Researcher: The target is a pyridoxamine 5'-phosphate oxidase family protein from an unclassified Microbacterium, and the binder is a 78-residue helical miniprotein.
Target sequence: MIEVLGEEECLARLATSTVGRIGHVEDGRVEIIPVNYRIDGRDLYLRTREDGILSGLPDEPDIAFEVDHIEGLEGSGWSVLLGGRVERLEPGEGQSIDAAAHVRPWAGGERTLWFRFVIERISGRSVRRSNA
Starting binder: HSPFSYASDLTEEQLKELFGKLKSPYAEKAYKAALKAKKEGKDIQEFVQIVYQAMENNLPSFLEFYRVFRAFEKEKSQ

A model of the two together, with the target as the first chain:
């Protein structure tokens, strides 16, 4: 059984995880990149490397972000898809997020870069195991 | 923006009220975990995830908590 999730139900599910996927178009190709995120209500922040392939996201007009959870071989679980834009945080804002989250620098990458994801669209679905 | 940045921004009385509204069988376990998160100075995202874990990742219980918690935040924000 598939159920369509309302916005509140989507945001609640996002609060249970810390890893999602960015979808964007680069050079005419769709790229899907795993990213760490933090969320508090509708305040969504994506963490990446300062010198990484995602540094250009603020220039892009339409960014997708997806989180899901799959349970068991039957494929029950949920997915949440967001659409919108990202904004680069001011340096002090990123440091406050790092400090509050007790975030340590990534191995091999020395500086983190936080983006604020401006949520413009939100959709989600849940799938439950079919009972015979 | 949430009016709470850290679990310590919630008082013990507020936590007792929050979790006292829950019908979940995990409410007491989650309350104790929330008190510990407050004492440890966890941020709000960690706090919410700690509650989820204390509820043994029982999504229905967590969704009940989350709805109550966000309503509480709205009351505080006005």
């Amino acid at each position: 059984m598939i159920e369509v999730l309302g916005e509140e139900e989507c945001l609640a599910r996002l609060a249970t995880s810390t890893v999602g996927r960015i979808g964007h178009v680069e050079d005419g190709r769709v790229e899907i990149i795993p990213v760490n995120y933090r969320i508090d209500g509708r305040d969504l922040y994506l963490r990446t490397r300062e010198d990484g392939i995602l540094s250009g996201l603020p220039d892009e007009p339409d960014i997708a972000f997806e989180v899901d959870h799959i349970e068991g071989l039957e494929g029950s679980g949920w997915s949440v898809l967001l659409g919108g834009r990202v904004e680069r945080l001011e340096p002090g804002e990123g440091q406050s997020i790092d400090a509050a989250a007790h975030v340590r620098p990534w191995a091999g990458g020395e500086r983190t870069l936080w983006f604020r994801f401006v949520i413009e669209r939100i959709s989600g679905r849940s799938v439950r195991r079919s009972n015979a | 923006h949430s009016p709470f940045s850290y679990a310590s921004d919630l008082t013990e009385e507020q936590l007792k009220e929050l979790f006292g509204k829950l019908k979940s069988p995990y409410a007491e376990k989650a309350y104790k975990a929330a008190l510990k998160a407050k004492k440890e100075g966890k941020d709000i995202q960690e706090f919410v995830q700690i509650v989820y874990q204390a509820m043994e990742n029982n999504l229905p219980s967590f969704l009940e908590f989350y709805r109550v918690f966000r309503a509480f935040e709205k009351e505080k924000s006005q």
How does the starting design sit?

Modeller: Two binder helices and the loops beside them cover a target helix around L11 to T16, the strand around R38 to D40, and the loop near A100. Binder Y66 packs against target L11, A12 and A15, while Y52 and F62 pack on T16. Binder D43 forms a salt bridge with target R38, and Q45 hydrogen-bonds to that same arginine. One flaw stands out: binder E73 lies close to target D40, acid facing acid. All of this is computed: each gain or loss reflects how a structure prediction model judges the interface, not a laboratory measurement.

Researcher: The first variant carries E46Y and Y52L. What do those residues do beforehand?

Modeller: Both are on the third helix. E46 only grazes target A100, A101 and H102; Y52 packs on target T16. The variant shows a large predicted loss, so the template stays as it is. The model settles on no reliable placement, leaving no new contacts to read. Bulky Y46 may fit poorly, and L52 lacks the aromatic ring, but the pair can't be separated.

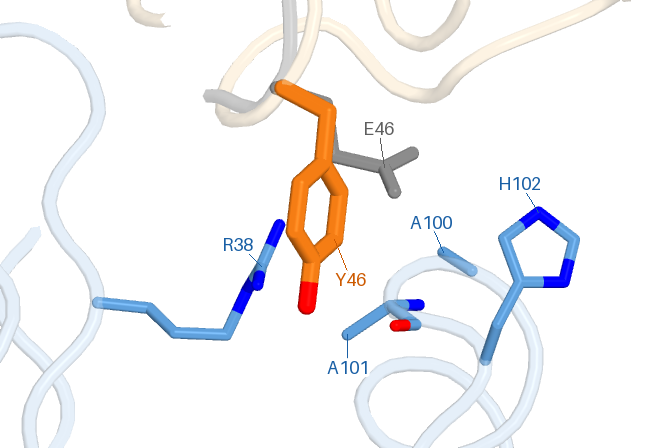
Close-up of E46Y laid onto the template's pose, old side chain gray and new one orange, with target R38, A100, A101 and H102 in blue. Here and below, any dashes link polar atoms that lie close in one sampled model; a bond that most other predictions lack is treated as absent in the text.

Researcher: What about K42T with E73L?

Modeller: K42, in a loop, has no steady target contact. E73, on the last helix, is the acid facing target D40. Together the substitutions bring a predicted gain and join the template. T42 comes near target H102, and L73 touches nothing steadily. Elsewhere, binder F4 now packs on target R38 and D40, and P3 on Y45. Removing the like-charge clash is the likeliest help, though K42T isn't tested alone.

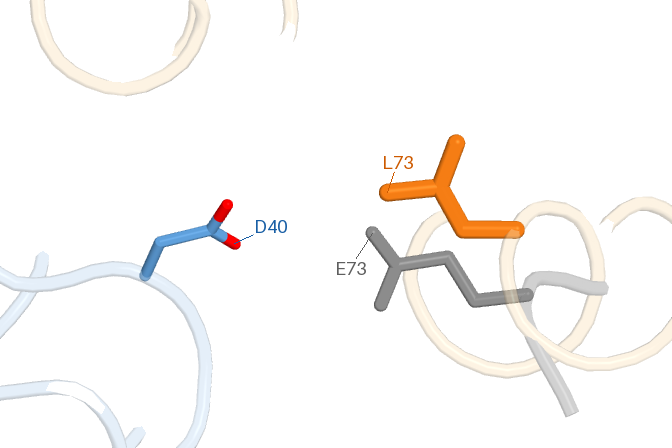
Close-up of E73L, with target D40.

Researcher: Now Y6R and L59F on that template.

Modeller: Y6 is a loop residue packed on target A100. L59, on the last helix, makes only slight contact with target R13 and W78. This variant is a predicted gain too, and both substitutions are kept. F59 packs on target E9, A12 and R13, whereas R6 sits only loosely by A99 and A100. Binder R67, itself unchanged, picks up a salt bridge with target E8. The larger aromatic side chain probably fills more of the surface, but the credit is shared.

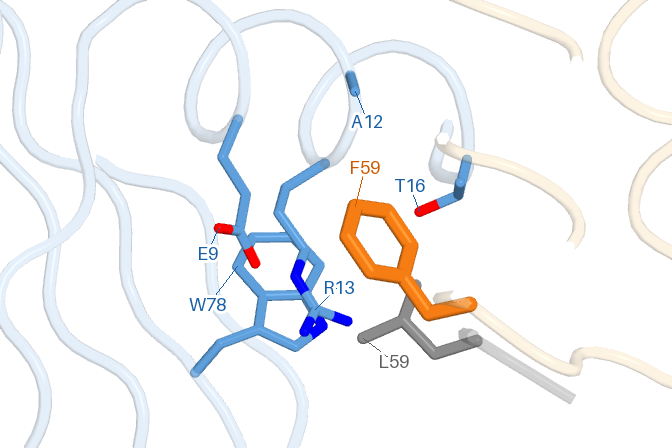
Close-up of L59F, with target E9, A12, R13, T16 and W78.

Researcher: Q45H and Q49R change two neighbours on the third helix. What is at stake?

Modeller: Q45 hydrogen-bonds to target R38 and packs on it; Q49 hydrogen-bonds to the backbone of target A15 and S17. With both replaced there is a further predicted gain, and the template takes them up. H45 now hydrogen-bonds to the backbone of target A15, S17 and I39 and packs across A15, T18, Y37, R38 and I39. R49 hydrogen-bonds to the backbone of T16 and packs on T16 and T18. A plausible reason is that histidine joins a flat ring to polar nitrogens, serving both kinds of contact.

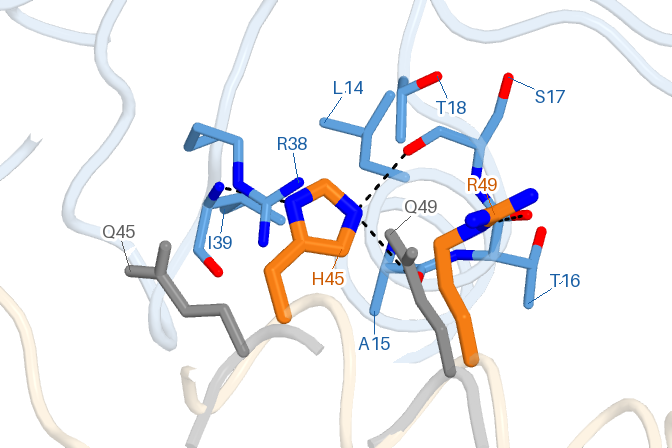
Close-up of Q45H and Q49R, with target L14, A15, T16, S17, T18, R38 and I39.

Researcher: Then take the same two positions to H45M and R49N.

Modeller: That puts the hydrogen bonds and packing just described at risk. The result is a large predicted loss, and the template is unchanged. M45 still packs on target R38 and I39 but makes no hydrogen bonds; N49 merely skims A15, T16 and S17. Methionine's side chain is greasy and asparagine's is short, which may be why neither replaces what was there.

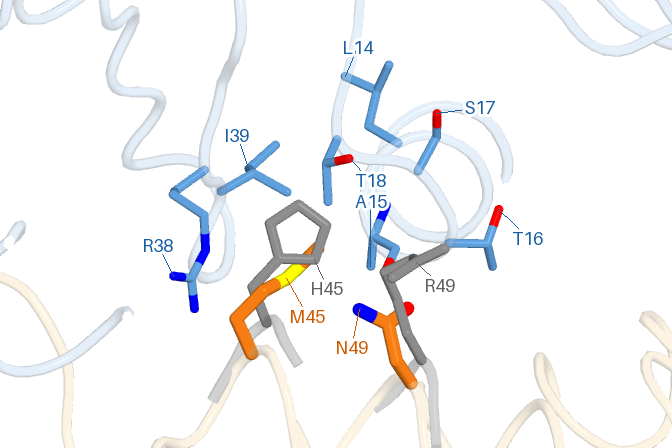
Close-up of H45M and R49N, with target L14, A15, T16, S17, T18, R38 and I39.

Researcher: What do T42I and D43H do in the loop before that helix?

Modeller: T42 just reaches target A100 and H102. D43 does more: a salt bridge with R38, hydrogen bonds to the loop at A100 and A101, and packing on both alanines. A large predicted loss follows, and neither substitution is kept. The interface can't be placed with confidence. Histidine lacks aspartate's negative charge, a possible cause, though T42I is there as well.

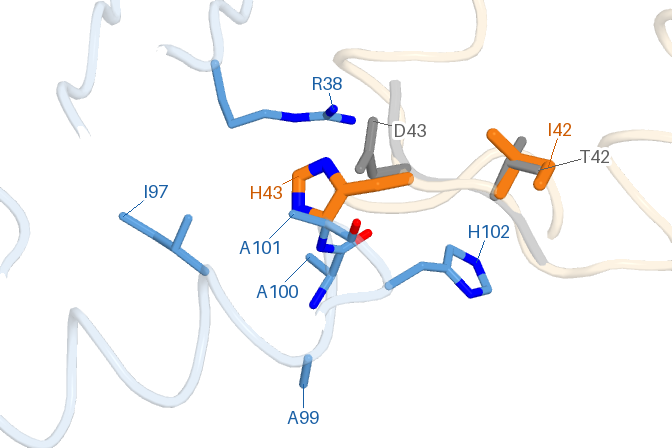
Close-up of D43H and T42I laid onto the template's pose, with target R38, I97, A99, A100, A101 and H102.

Researcher: And G41F with R70Y?

Modeller: G41 is a loop glycine lying near target H102; R70, on the last helix, forms a salt bridge with target D40. The variant takes a large predicted loss, so G41 and R70 remain. Again no dependable pose emerges. Tyrosine can't supply the positive charge that pairs with D40, and phenylalanine adds bulk where there was none; either could contribute.

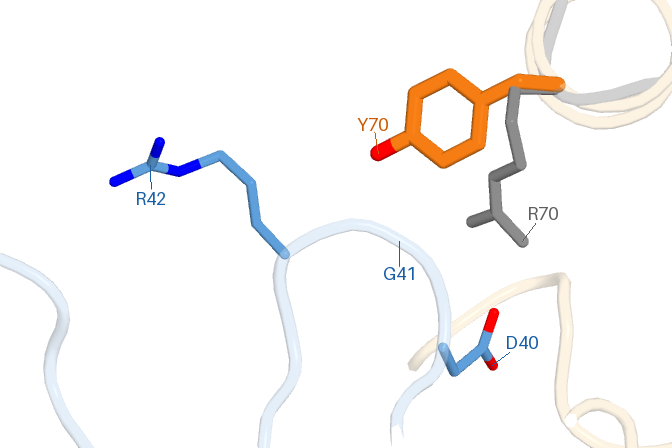
Close-up of R70Y laid onto the template's pose, with target D40, G41 and R42.

Researcher: Consider P3M and T42H.

Modeller: P3 packs on target I97 from the binder's leading loop, and T42 lies lightly against A100 and H102. Here, too, the predicted loss is large; the template holds. With no trustworthy placement, the contacts don't explain it. Methionine is also hydrophobic, so lost greasiness is not an obvious answer.

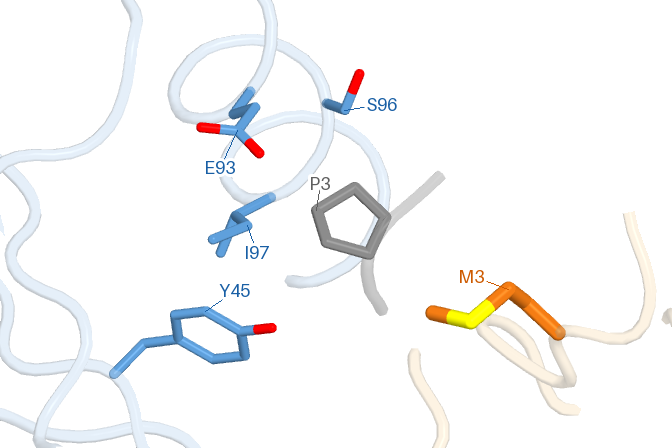
Close-up of P3M laid onto the template's pose, with target Y45, E93, S96 and I97.

Researcher: Does H45Q, paired with T42K, recover the earlier glutamine's behaviour?

Modeller: In contacts, partly. H45 starts with its three backbone hydrogen bonds and broad packing, T42 with its light touch on A100 and H102. The outcome is a predicted loss, though not among the largest, and the template stands. Q45 hydrogen-bonds to the backbone of target S17 and to R38, but packs only on R38; K42 finds no steady partner. Glutamine is polar but has no ring, which may explain the thinner packing.

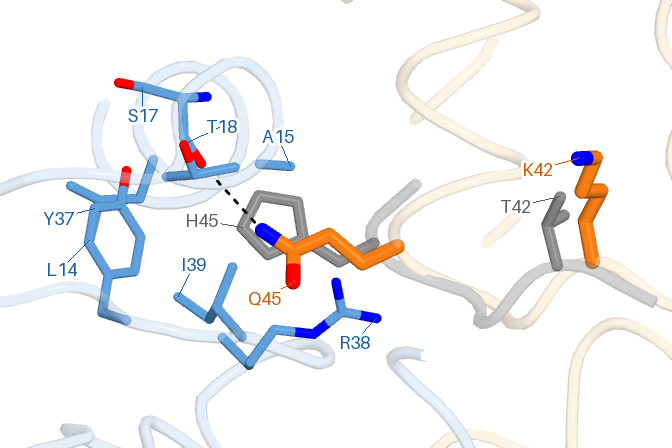
Close-up of H45Q and T42K, with target L14, A15, S17, T18, Y37, R38 and I39.

Researcher: Try D43S and L63V.

Modeller: D43 holds target R38 and the A100–A101 loop, and L63, on the last helix, packs on target E9. The pair gives a large predicted loss and is dropped. S43 has no steady target contact, and V63 only brushes A12. Serine carries no charge to pair with R38, and valine is shorter than leucine, so both changes may hurt.

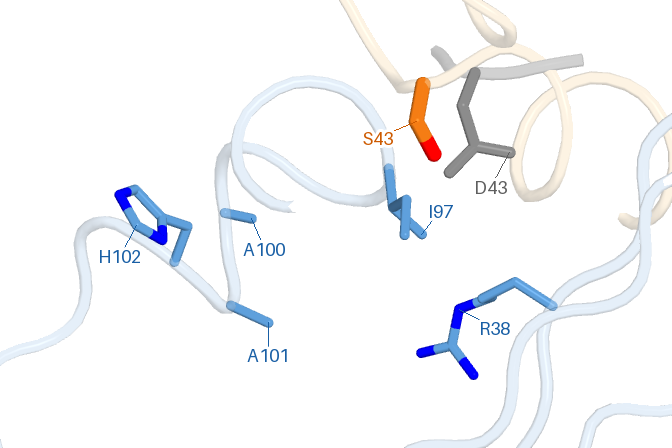
Close-up of D43S, with target R38, I97, A100, A101 and H102.

Researcher: H45E offers an acid to target R38, and Y66W enlarges an aromatic. What happens?

Modeller: Y66 packs on target A12 and A15 beforehand, while H45 has its usual wide set of contacts. The predicted loss is large, and the template keeps both residues. E45 does gain a salt bridge with R38, but gives up the backbone hydrogen bonds and most of the packing; W66 touches the same two alanines as before. One new charge pair apparently doesn't repay the contacts lost.

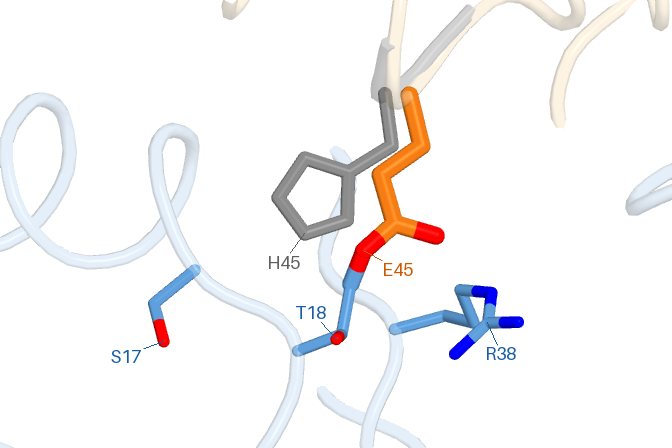
Close-up of H45E, the old binder laid onto the new pose, with target S17, T18 and R38.

Researcher: I44V and F59N both shrink a side chain. Where do they act?

Modeller: I44, on the third helix, packs on target D40, and F59 packs on E9, A12 and R13. Shrinking them yields a large predicted loss, so I44 and F59 stay. The binder shifts on the target: V44 has no steady contact, N59 hydrogen-bonds to R13, and D43 loses its salt bridge with R38. Asparagine is small and polar, a likely poor stand-in for phenylalanine's packing, though I44V may add to the harm.

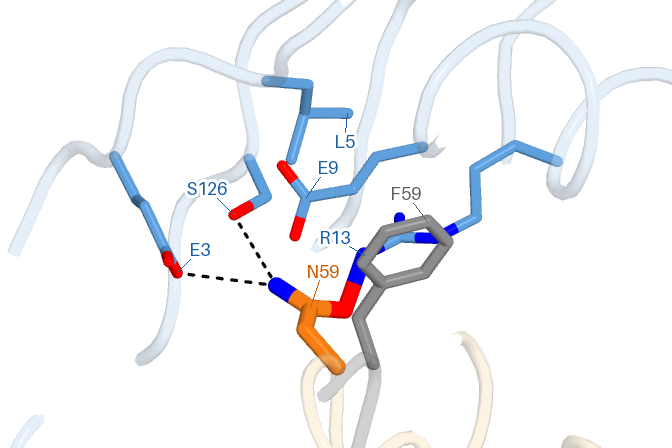
Close-up of F59N, the old binder laid onto the new pose, with target E3, L5, E9, R13 and S126.

Researcher: What of R49Y with L63A?

Modeller: R49 hydrogen-bonds to the backbone of target T16 and packs on T16 and T18; L63 packs on E9. Replacing both costs a large predicted loss, and neither is adopted. No firm pose survives to show which matters more. Alanine leaves little side chain to reach E9, and tyrosine lacks arginine's charge.

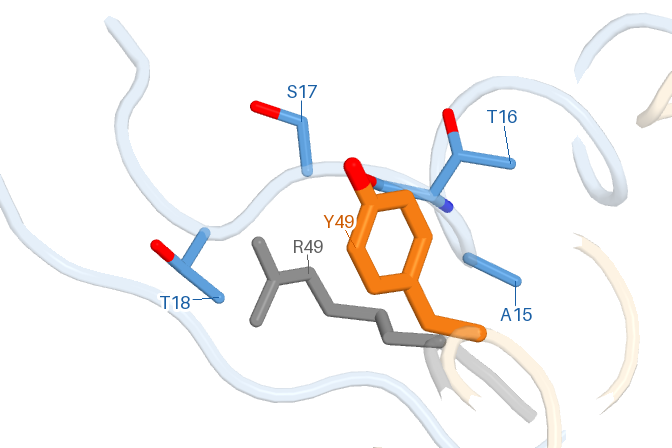
Close-up of R49Y laid onto the template's pose, with target A15, T16, S17 and T18.

Researcher: And R49Y again, this time beside Y52S?

Modeller: Both template residues, R49 and Y52, pack on target T16. There is a predicted loss, milder than with L63A, and the template remains. Y49 and S52 each still pack on T16, but arginine's hydrogen bond there is gone, as is D43's backbone link to A100. The missing hydrogen bond is a reasonable suspect; serine's smaller size is another.

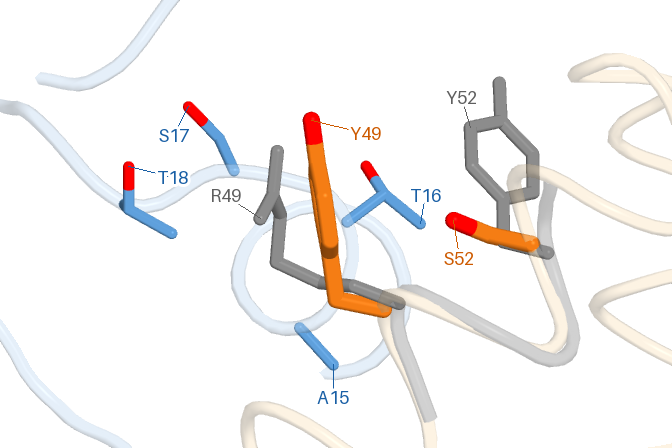
Close-up of R49Y and Y52S, with target A15, T16, S17 and T18.

Researcher: D43I removes the acid altogether, and I44Y comes with it. How does that fare?

Modeller: D43 has its salt bridge to target R38 and its hold on the A100–A101 loop; I44 packs on D40. The variant is level with the template, with no clear predicted gain or loss, so it isn't carried forward. I43 packs on R38, A100 and A101, and Y44 still packs on D40. Binder E46 now forms a salt bridge with R38, which may make up for the lost acid.

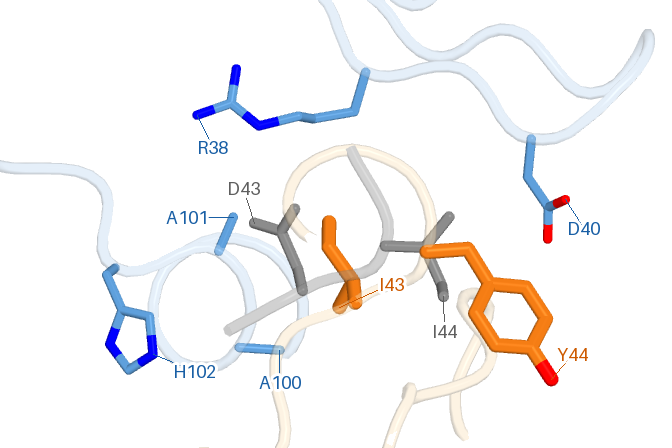
Close-up of D43I and I44Y, with target R38, D40, A100, A101 and H102.

Researcher: What about S2N and T42D?

Modeller: S2, near the binder's start, just meets target S96, and T42 lightly contacts A100 and H102. Predicted standing is essentially unchanged, and the template keeps S2 and T42. N2 has no steady contact, D42 stays near H102, and D43's backbone link to A100 disappears. Both positions touch the target so lightly that little probably depends on them here.

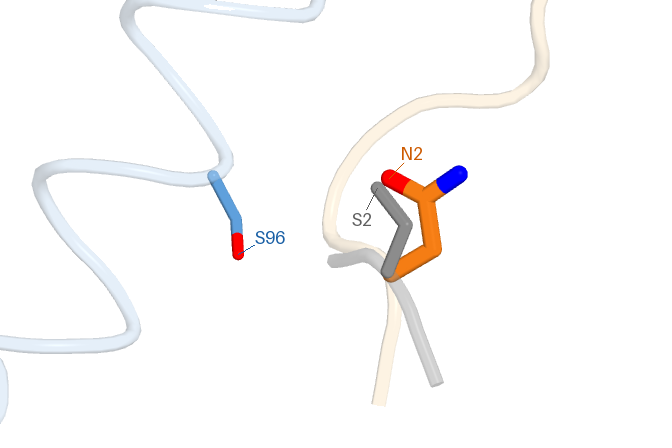
Close-up of S2N, with target S96.

Researcher: Which design leads, then?

Modeller: The template holding K42T, E73L, Y6R, L59F, Q45H and Q49R, a large predicted gain over the starting design.
Best design: HSPFSRASDLTEEQLKELFGKLKSPYAEKAYKAALKAKKEGTDIHEFVRIVYQAMENNFPSFLEFYRVFRAFLKEKSQ

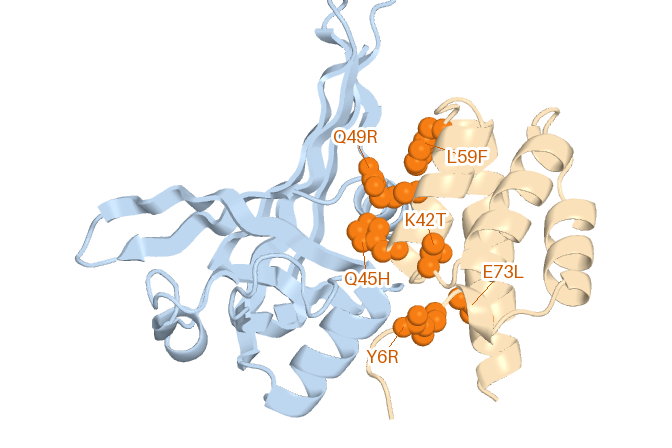
The whole final complex, target pale blue and binder pale orange, with the side chains that differ from the start as orange spheres.

Researcher: What does this target want from a binder?

Modeller: The predictions favor a side chain at 45 that both packs and hydrogen-bonds along target A15 to T18 and R38 to I39. Histidine does this best; methionine, glutamine and glutamate all accompany losses, always with a second substitution. At 49, arginine suits the backbone at T16 better than asparagine or tyrosine, with the same caveat.

On the last helix, they favor a large aromatic at 59 against E9, A12 and R13, leucine at 63, and Y66 over A12 and A15. Positive charge suits 67 and 70, facing target E8 and D40, while an acid near D40 is best avoided. Tyrosine at 52 is worth keeping over T16.

In the loops, P3 and F4 supply hydrophobic packing. Position 43 should keep hold of R38 and the A100–A101 loop: aspartate does, and isoleucine matches it alongside I44Y, while serine and histidine appear in losing pairs. Position 42 matters less clearly, since its substitutions never stand alone. Whether any of these designs binds remains unknown.